# Reviewing a nanobody interface on a THAP-type domain

The site posed a problem of mixed chemistry. Its helices presented long, charged side chains, while the loops between them exposed leucines and aromatic rings. A binder had to cover the nonpolar patches without stranding the charges and backbone groups beside them. The target was a THAP-type domain-containing protein from the flatworm Macrostomum lignano, and the sequence may represent just one of its domains.

Target sequence: MTASRRQCAAYGCQNYTNKCPAQTRFHRFPENRERCEDWARRIFRSDLLGKKNEARWKNAVVCSHHFPDSMYVCPDQRHEPGVRLMPTAYPTLQLYKETAEPYRCS

Starting nanobody (VHH): EVQLQASGGGLVQPGGSLRLSCAASGITGKIYFESWYRQAPGKQREVVATIFSDGTTYYQDSVEGRFTISRDMAKNTVYLQMNSLKPEDTAVYFCNAAVSSYYLTDYWGQGTQVTVSS

Folding the sequences together gives this model.
């Protein structure tokens, strides 16, 4: 059994491991449970939260488009196969679509 | 500047209730989600409840059914209604907002102490 294609878990992202822009990389959820919960919140996937859903984390991936250069060990080579995220990395880019809203300043 | 002002903590007997408030000001992006965290002495900070911008919510198992997170959009304030309080809920509670502009950025309020003791 070969690994099946996987969609980037970030809400609304249409990148798949077998159908994505060139140089796109996919990163698994981290090992640490609290970091996994943090990633799930940040990618707007409340359906991945809670003990009953934690089994889904082992197969979840987030594509490289959601991480800035600062989250990579070697940013200059972030598009290379096997490139690694920093041990503390989390997704911050191109997450759940923004909507235009009036803002208040204090 | 983005500021989160947490309030509503206090001393309460077991079975009692408290409502925490977290008022946000200075927001220049979209609030993606807001969370309440707590930290008891000698323990790691843990998430208690999250409310997402679409209104969906998540609760830690130990508080589900007792705590309710809600949001007043007109006041830019998030609440944590804590009912049926237990001594194990004793902690400093912190509010957090994740705000999207160019990057998803966390902002934190100061802690408010909740003590459940007879």
């Amino acid at each position: 059994m070969t690994a099946s294609r996987r969609q980037c878990a970030a809400y609304g992202c249409q990148n798949y491991t077998n159908k994505c822009p060139a140089q796109t990389r996919f990163h698994r959820f981290p090992e640490n449970r609290e970091r996994c919960e943090d990633w799930a919140r940040r990618i707007f996937r409340s359906d991945l939260l809670g003990k009953k859903n934690e089994a889904r984390w082992k197969n979840a991936v987030v594509c490289s488009h959601h991480f800035p250069d600062s989250m990579y060990v070697c940013p200059d080579q972030r598009h290379e196969p096997g490139v690694r995220l920093m041990p503390t990395a989390y997704p911050t880019l191109q997450l759940y679509k923004e909507t235009a809203e009036p803002y208040r300043c204090s | 500047e983005v500021q989160l002002q947490a309030s509503g903590g206090g001393l309460v007997q077991p079975g009692g209730s408290l409502r925490l408030s977290c008022a946000a000001s200075g927001i220049t992006g979209k609030i993606y989600f807001e969370s309440w965290y707590r930290q008891a002495p000698g323990k790691q900070r843990e998430v208690v409840a999250t409310i997402f911008s679409d209104g969906t919510t998540y609760y830690q198992d130990s508080v589900e059914g007792r705590f309710t997170i809600s949001r007043d959009m007109a006041k830019n304030t998030v609440y944590l209604q804590m009912n049926s309080l237990k001594p194990e809920d004793t902690a400093v509670y912190f509010c957090n907002a994740a705000v999207s502009s160019y990057y998803l950025t966390d902002y934190w309020g100061q802690g408010t102490q909740v003590t459940v003791s007879s």

All structures and outcomes here came from a structural model, so they are plausible predictions that no experiment has checked. Residues are numbered sequentially along each chain, not by an antibody scheme. At each step, a script introduced one or more mutations into the best nanobody so far, called the template, and the variant was compared with it.

## 1. G29P

Gly29, in the binder's CDR1, had no consistent contact with the target, and G29P exchanged this flexible residue for a rigid one. Predicted binding was essentially unchanged. Proline made no lasting contact either, and the loop apparently tolerated the restraint without profiting from it. The starting design remained the template.

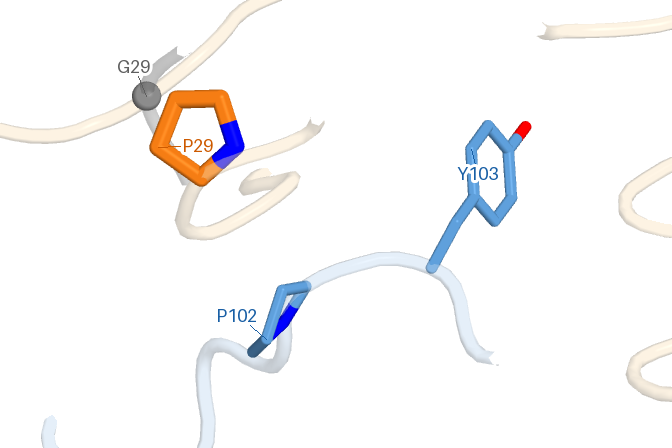
G29P near target Pro102 and Tyr103, with the old side chain in gray, the new one in orange and target residues in blue. Only one of the repeated predictions is pictured each time, with dashes for its possible hydrogen bonds; some don't hold up in repeat predictions, and the text doesn't count them.

## 2. D54N

Asp54 in the binder's CDR2 rested against target Phe44, and D54N turned its carboxylate into an amide. The modelled interface improved. Asn54 kept the same contact, so the likely benefit was chemical: a neutral group of similar shape costs less to shield from water beside an aromatic ring. D54N entered the template.

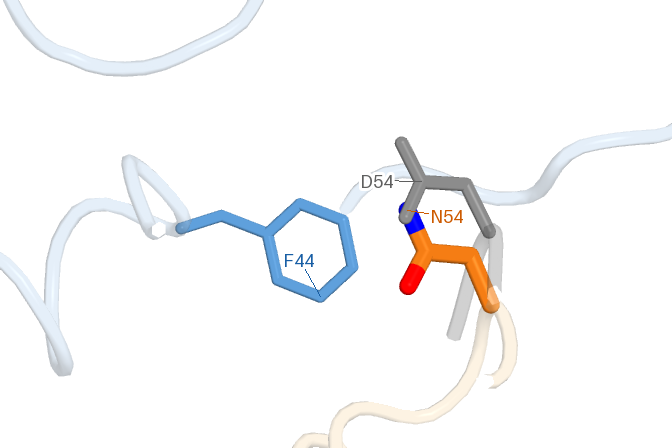
D54N beside target Phe44.

## 3. L104F

The binder's CDR3 residue Leu104 nestled among target Arg42, Thr92 and Leu95, with a main-chain hydrogen bond to Thr92. L104F put a ring in its place. Predicted binding was far weaker, and the model could no longer place the nanobody reliably. Phenylalanine is also hydrophobic, so its larger, flatter shape was the probable difficulty. Leucine stayed.

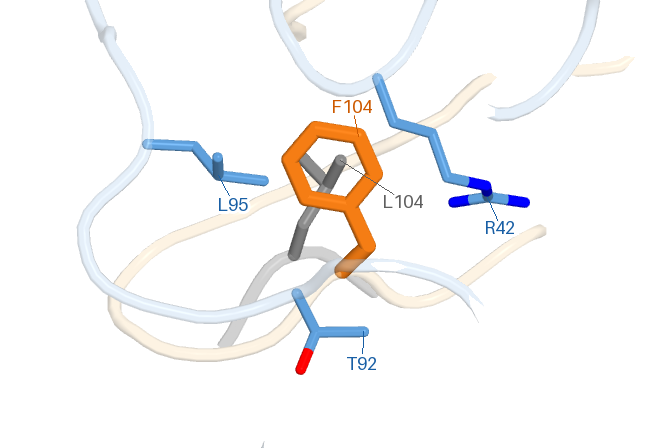
L104F among target Arg42, Thr92 and Leu95.

## 4. Y103N

Y103N shortened the binder's neighbouring Tyr103, which lay against target Pro68 and Leu93. This variant came out far behind in the prediction, with no dependable binding orientation. Asparagine may have been too short to replace the ring's packing or to reach a polar partner instead. The template was unchanged.

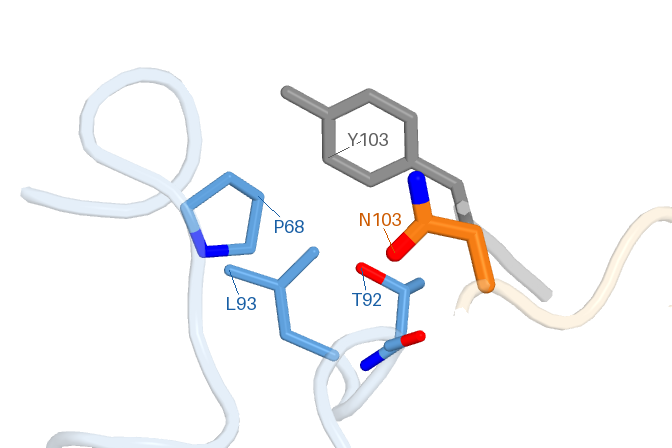
Y103N with target Pro68, Thr92 and Leu93.

## 5. S53N

Ser53 in the binder's CDR2 only grazed target Phe44 before S53N enlarged it. The modelled interface deteriorated sharply, although Asn53 made fuller contact with Phe44. The contacts did not explain the loss; perhaps the amide crowded a spot suited to a small residue. Serine was retained.

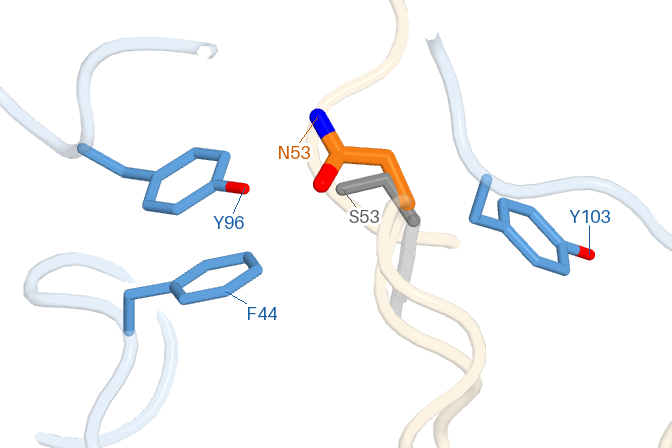
S53N with target Phe44, Tyr96 and Tyr103.

## 6. F33N, Y58R and L104R

Three binder residues changed together. Phe33 in CDR1 had lain against target Arg41 and Arg42, while Tyr58 in CDR2 had hydrogen-bonded to target Glu37 and covered Leu49. Leu104 had occupied its niche by target Arg42, Thr92 and Leu95.

The combination was predicted to weaken binding greatly, and no trustworthy complex emerged. It removed three packing groups and may have brought a positive charge up against target Arg42, but no single mutation could be blamed. None was kept.

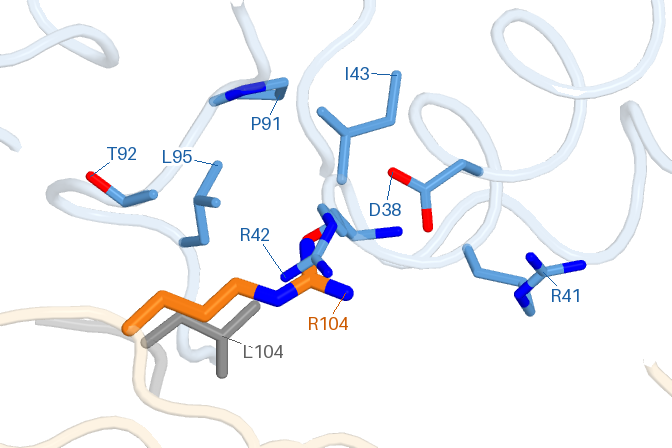
L104R, with the variant laid onto the earlier design's pose, near target Arg41, Arg42, Thr92 and Leu95.

## 7. T56R

The binder's Thr56, in CDR2, made glancing contact with target Ser46. With T56R, the modelled interaction got weaker. Arg56 both pressed against Ser46 and hydrogen-bonded to it, so contacts alone would have suggested a gain. Immobilizing a long, well-hydrated side chain may have cost more than the bond returned. The template kept threonine.

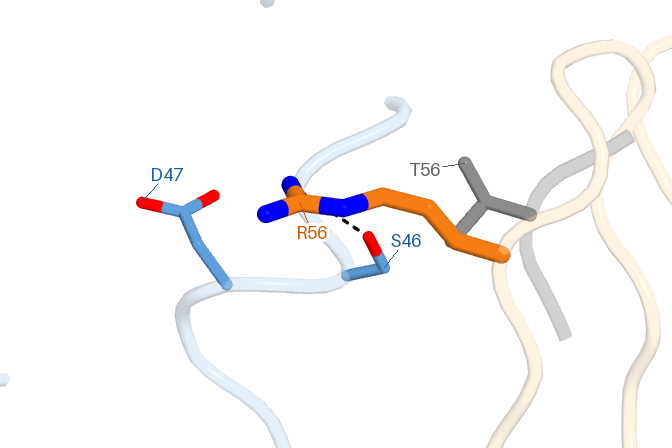
T56R beside target Ser46 and Asp47.

## 8. S100Q, Y102R and Y103E

These mutations all fell in the binder's CDR3. Ser100 had no regular partner, Tyr102 brushed target Leu93, and Tyr103 leaned on target Pro68 and Leu93. The variant came out ahead in the prediction.

Gln100 lightly touched target Leu95 and Tyr96, and Arg102 stayed at the edge of Leu93. Glu103 gave up Pro68 but lay along target Thr92 and Leu93, hydrogen-bonding to Thr92. Being longer than the asparagine of step 4, glutamate could plausibly supply both packing and a polar partner. The ring was evidently dispensable in this setting, though the gain belonged to the three mutations jointly. All joined the template.

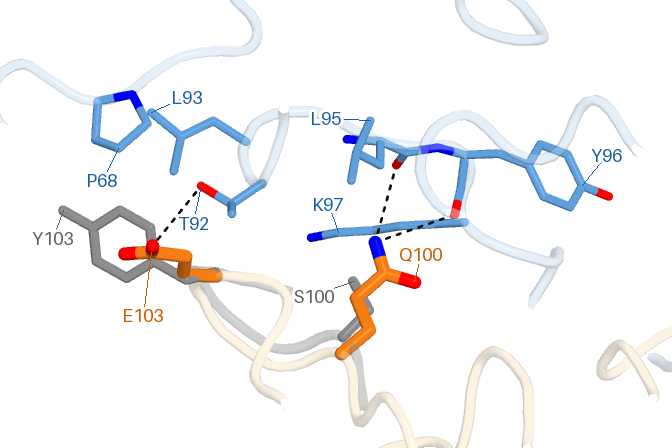
Y103E and S100Q with target residues including Thr92, Leu93, Leu95 and Tyr96.

## 9. Y32I, F52Y and L104I

Tyr32 in the binder's CDR1 contacted target Phe44, Leu95 and Tyr96 and hydrogen-bonded to the Tyr96 backbone. Binder Phe52, in CDR2, spanned target Arg41, Phe44, Ser46 and Leu49, and Leu104 sat in its usual niche. With all three replaced, predicted binding was much weaker.

Ile32 lost Leu95 and the hydrogen bond. Tyr52 bonded to the Arg41 backbone but left Ser46 and Leu49, and Ile104 only skimmed Arg42 and Thr92, without the main-chain bond. Elsewhere, binder Asp61 gained a bond to the backbone of target Lys51, while binder Val47, Asn54 and Tyr58 lost packing contacts. The new hydrogen bonds apparently could not offset this widespread loosening, and the set was dropped.

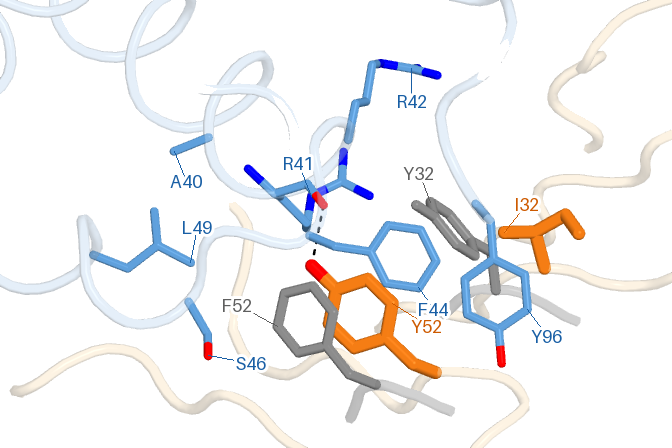
F52Y and Y32I with target residues including Arg41, Phe44, Ser46, Leu49 and Tyr96.

## 10. T50Y, T56M and L104T

In the binder's CDR2, Thr50 sat against target Arg41 and Thr56 just reached target Ser46. Both grew larger, while Leu104, beside target Arg42, Thr92 and Leu95, shrank to threonine. The modelled interface deteriorated severely, leaving the nanobody's position uncertain. Crowding at Arg41 and an underfilled leucine site were both possible causes. The template stood.

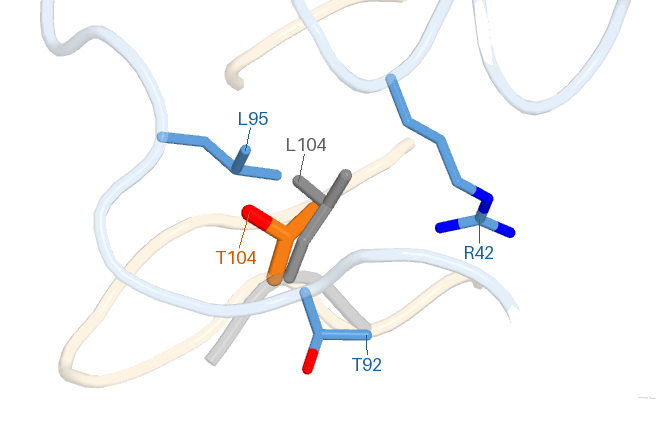
L104T among target Arg42, Thr92 and Leu95.

## 11. K30R

Lys30 in the binder's CDR1 had only a faint contact with target Glu98 in this template. K30R made no appreciable difference to predicted binding. Arginine carried the same charge and touched Glu98 just as lightly, which probably explained the tie. Lysine remained.

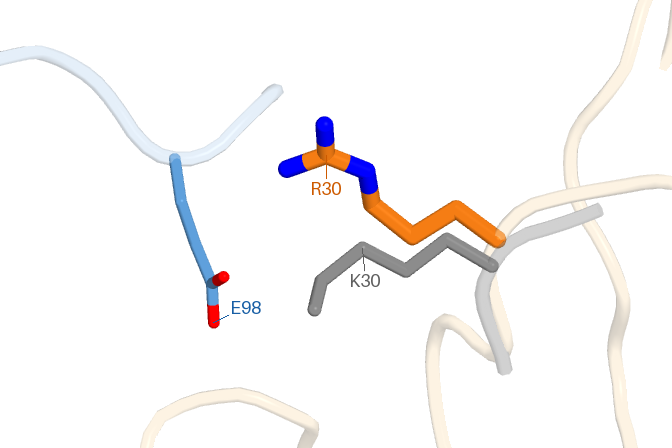
K30R near target Glu98.

## 12. S35K

S35K placed a long cation at the end of the binder's CDR1, where Ser35 had just reached target Arg41. The variant fell far behind in the prediction, and the model found no convincing way to dock it. Lysine probably brought both excess bulk and a like charge too close to Arg41. It was discarded.

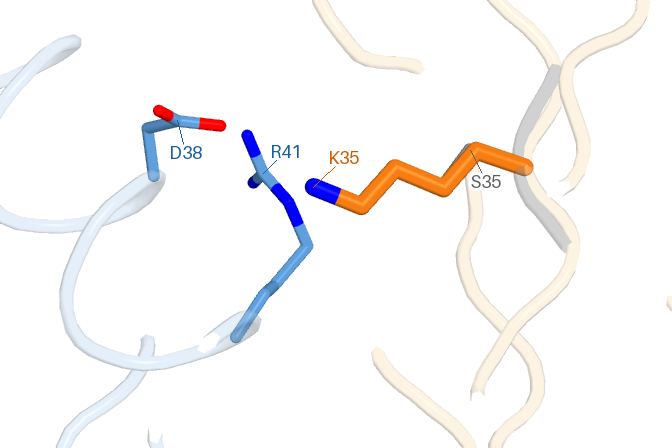
S35K, with the variant laid onto the earlier design's pose, near target Asp38 and Arg41.

## 13. L104P

L104P replaced the binder leucine that fitted against target Arg42, Thr92 and Leu95 and paired with the Thr92 backbone. The modelled interaction got far weaker, and no reliable arrangement remained. Proline has less reach, lacks an amide hydrogen and restricts the main chain, so it could have spoiled both packing and backbone pairing. Together with step 3, this suggested a need for leucine's particular shape. Leu104 was kept.

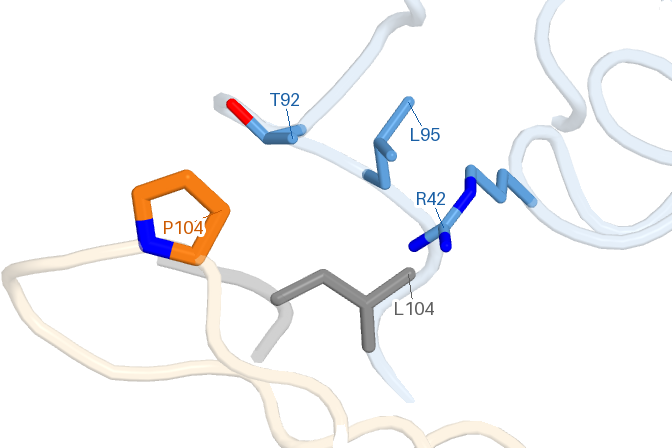
L104P with target Arg42, Thr92 and Leu95.

## 14. K30Y

K30Y substituted an aromatic ring for binder Lys30, still only loosely in touch with target Glu98. The variant came out about level in the prediction. Tyr30 settled against target Lys97, while binder Val47 lost contact with target Arg41. With lysine, arginine and tyrosine performing alike, position 30 seemed permissive in this template, which was left as it was.

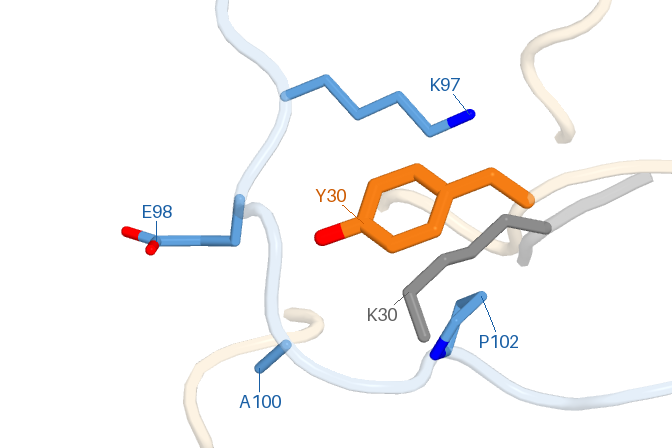
K30Y with target Lys97, Glu98, Ala100 and Pro102.

## 15. K30R, N54I and Q100D

Binder Lys30 had skirted target Glu98, Asn54 had rested on target Phe44, and Gln100 had brushed target Leu95 and Tyr96. Changing the three together was predicted to weaken binding.

Arg30 made light contacts with target Lys97, Glu98 and Tyr103, Ile54 stayed on Phe44, and Asp100 formed a salt bridge with Lys97. Since K30R alone had been neutral, suspicion fell on the other two mutations, though neither was isolated and the contacts showed no clear cause. None was carried forward.

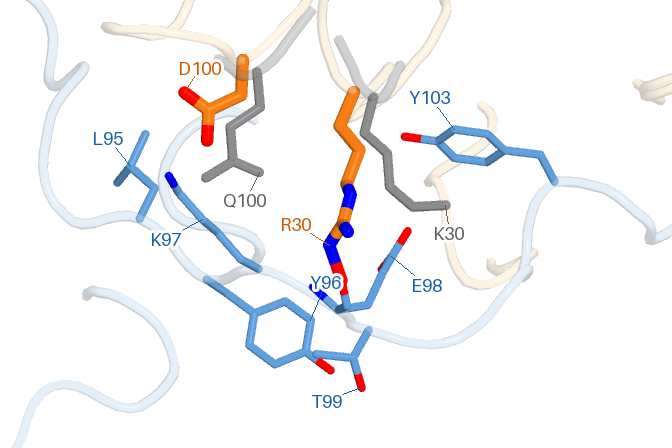
K30R and Q100D with target residues including Tyr96, Lys97, Glu98 and Tyr103.

## 16. Y32S

Y32S removed the ring of binder Tyr32, which touched target Phe44, Leu95 and Tyr96 and hydrogen-bonded to the Tyr96 backbone. Predicted binding was far stronger.

Ser32 kept only the packing against Tyr96, so its own contacts could not account for the gain. In this model, however, binder Ser53 hydrogen-bonded to target Tyr96, and binder Lys30 lay against target Tyr96 and Pro102 while forming a salt bridge with Glu98. Removing the bulky ring may have let the surrounding loops sit closer. Y32S became part of the template.

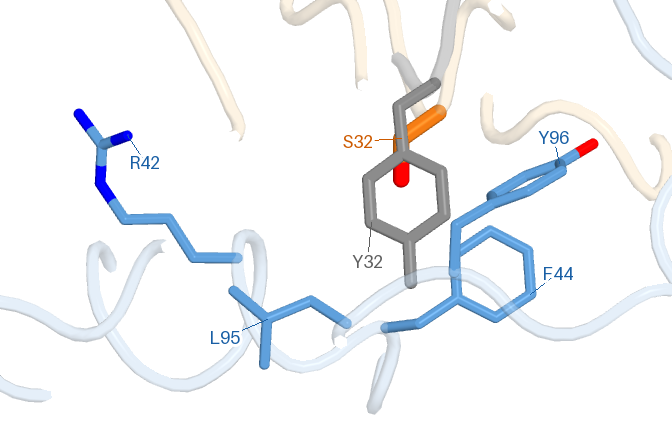
Y32S with target Arg42, Phe44, Leu95 and Tyr96.

## 17. S32A, F33L and Y58K

Binder Ser32 touched target Tyr96, Phe33 covered target Arg41 and Arg42, and Tyr58 hydrogen-bonded to target Glu37 while lying over Leu49 and Gly50. With all three mutated, the modelled interface deteriorated greatly.

The nanobody shifted on the target. Ala32 only grazed Phe44, Leu33 held Arg41 alone, and Lys58 moved to Ser46 without pairing with Glu37. Losing two broad aromatic surfaces plausibly loosened the fit, though the serine's hydroxyl might also have mattered. The template was retained.

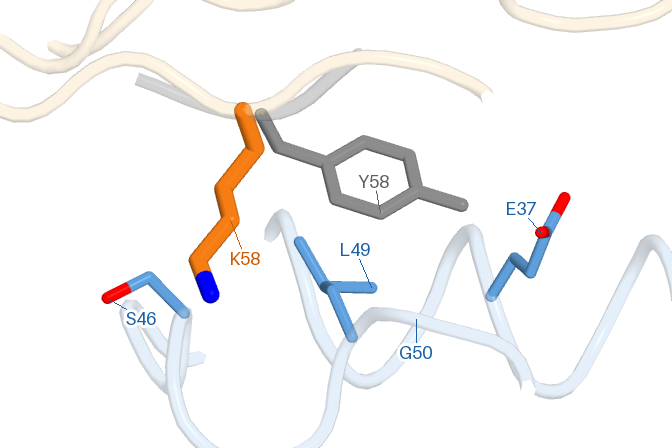
Y58K with target Glu37, Ser46, Leu49 and Gly50.

## The resulting design

The best design was the step 16 variant, carrying Y32S, D54N, S100Q, Y102R and Y103E. Its interface was modelled with confidence, and its predicted binding was far stronger than that of the starting nanobody.

Final sequence: EVQLQASGGGLVQPGGSLRLSCAASGITGKISFESWYRQAPGKQREVVATIFSNGTTYYQDSVEGRFTISRDMAKNTVYLQMNSLKPEDTAVYFCNAAVQSRELTDYWGQGTQVTVSS

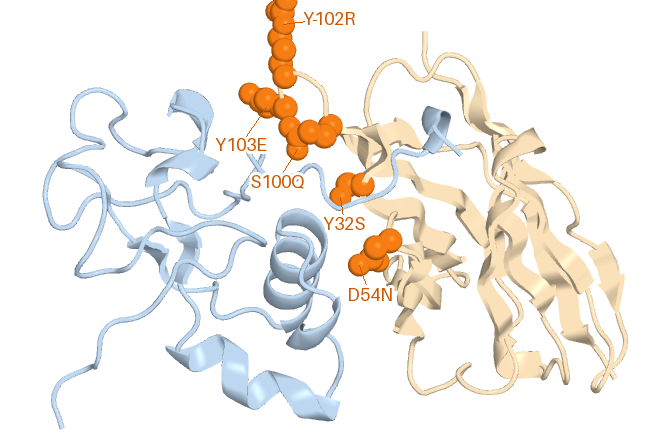
The whole final complex, with the target in pale blue, the binder in pale orange and side chains that differ from the start as orange spheres.

## What this target wants from a binder

The predictions favored leucine at binder position 104, fitted against target Arg42, Thr92 and Leu95 and paired with the Thr92 backbone. Every variant that replaced it fell far behind, including both single mutations. Beside it, binder Asp106 formed a salt bridge with Arg42, and Glu103 offered packing and a hydrogen bond at Thr92.

Aromatic binder residues covered the rest of the core: Phe33 on target Arg41 and Arg42, Phe52 across Arg41, Phe44, Ser46 and Leu49, and Tyr58 by Glu37, Leu49 and Gly50. Their importance was inferred from contacts and combined mutations only.

Near target Phe44 and Tyr96, the model preferred small, neutral, polar side chains: serine at binder positions 32 and 53, and asparagine at 54. Positions 29 and 30 tolerated change, though they were varied only before Y32S.

The predictions argued against lysine at binder position 35 near target Arg41, arginine at 56, and asparagine at 53 or 103. They also gave little reason to add contacts for their own sake: several variants with new hydrogen bonds or a new salt bridge came out behind, while the largest modelled gain came from making one side chain smaller.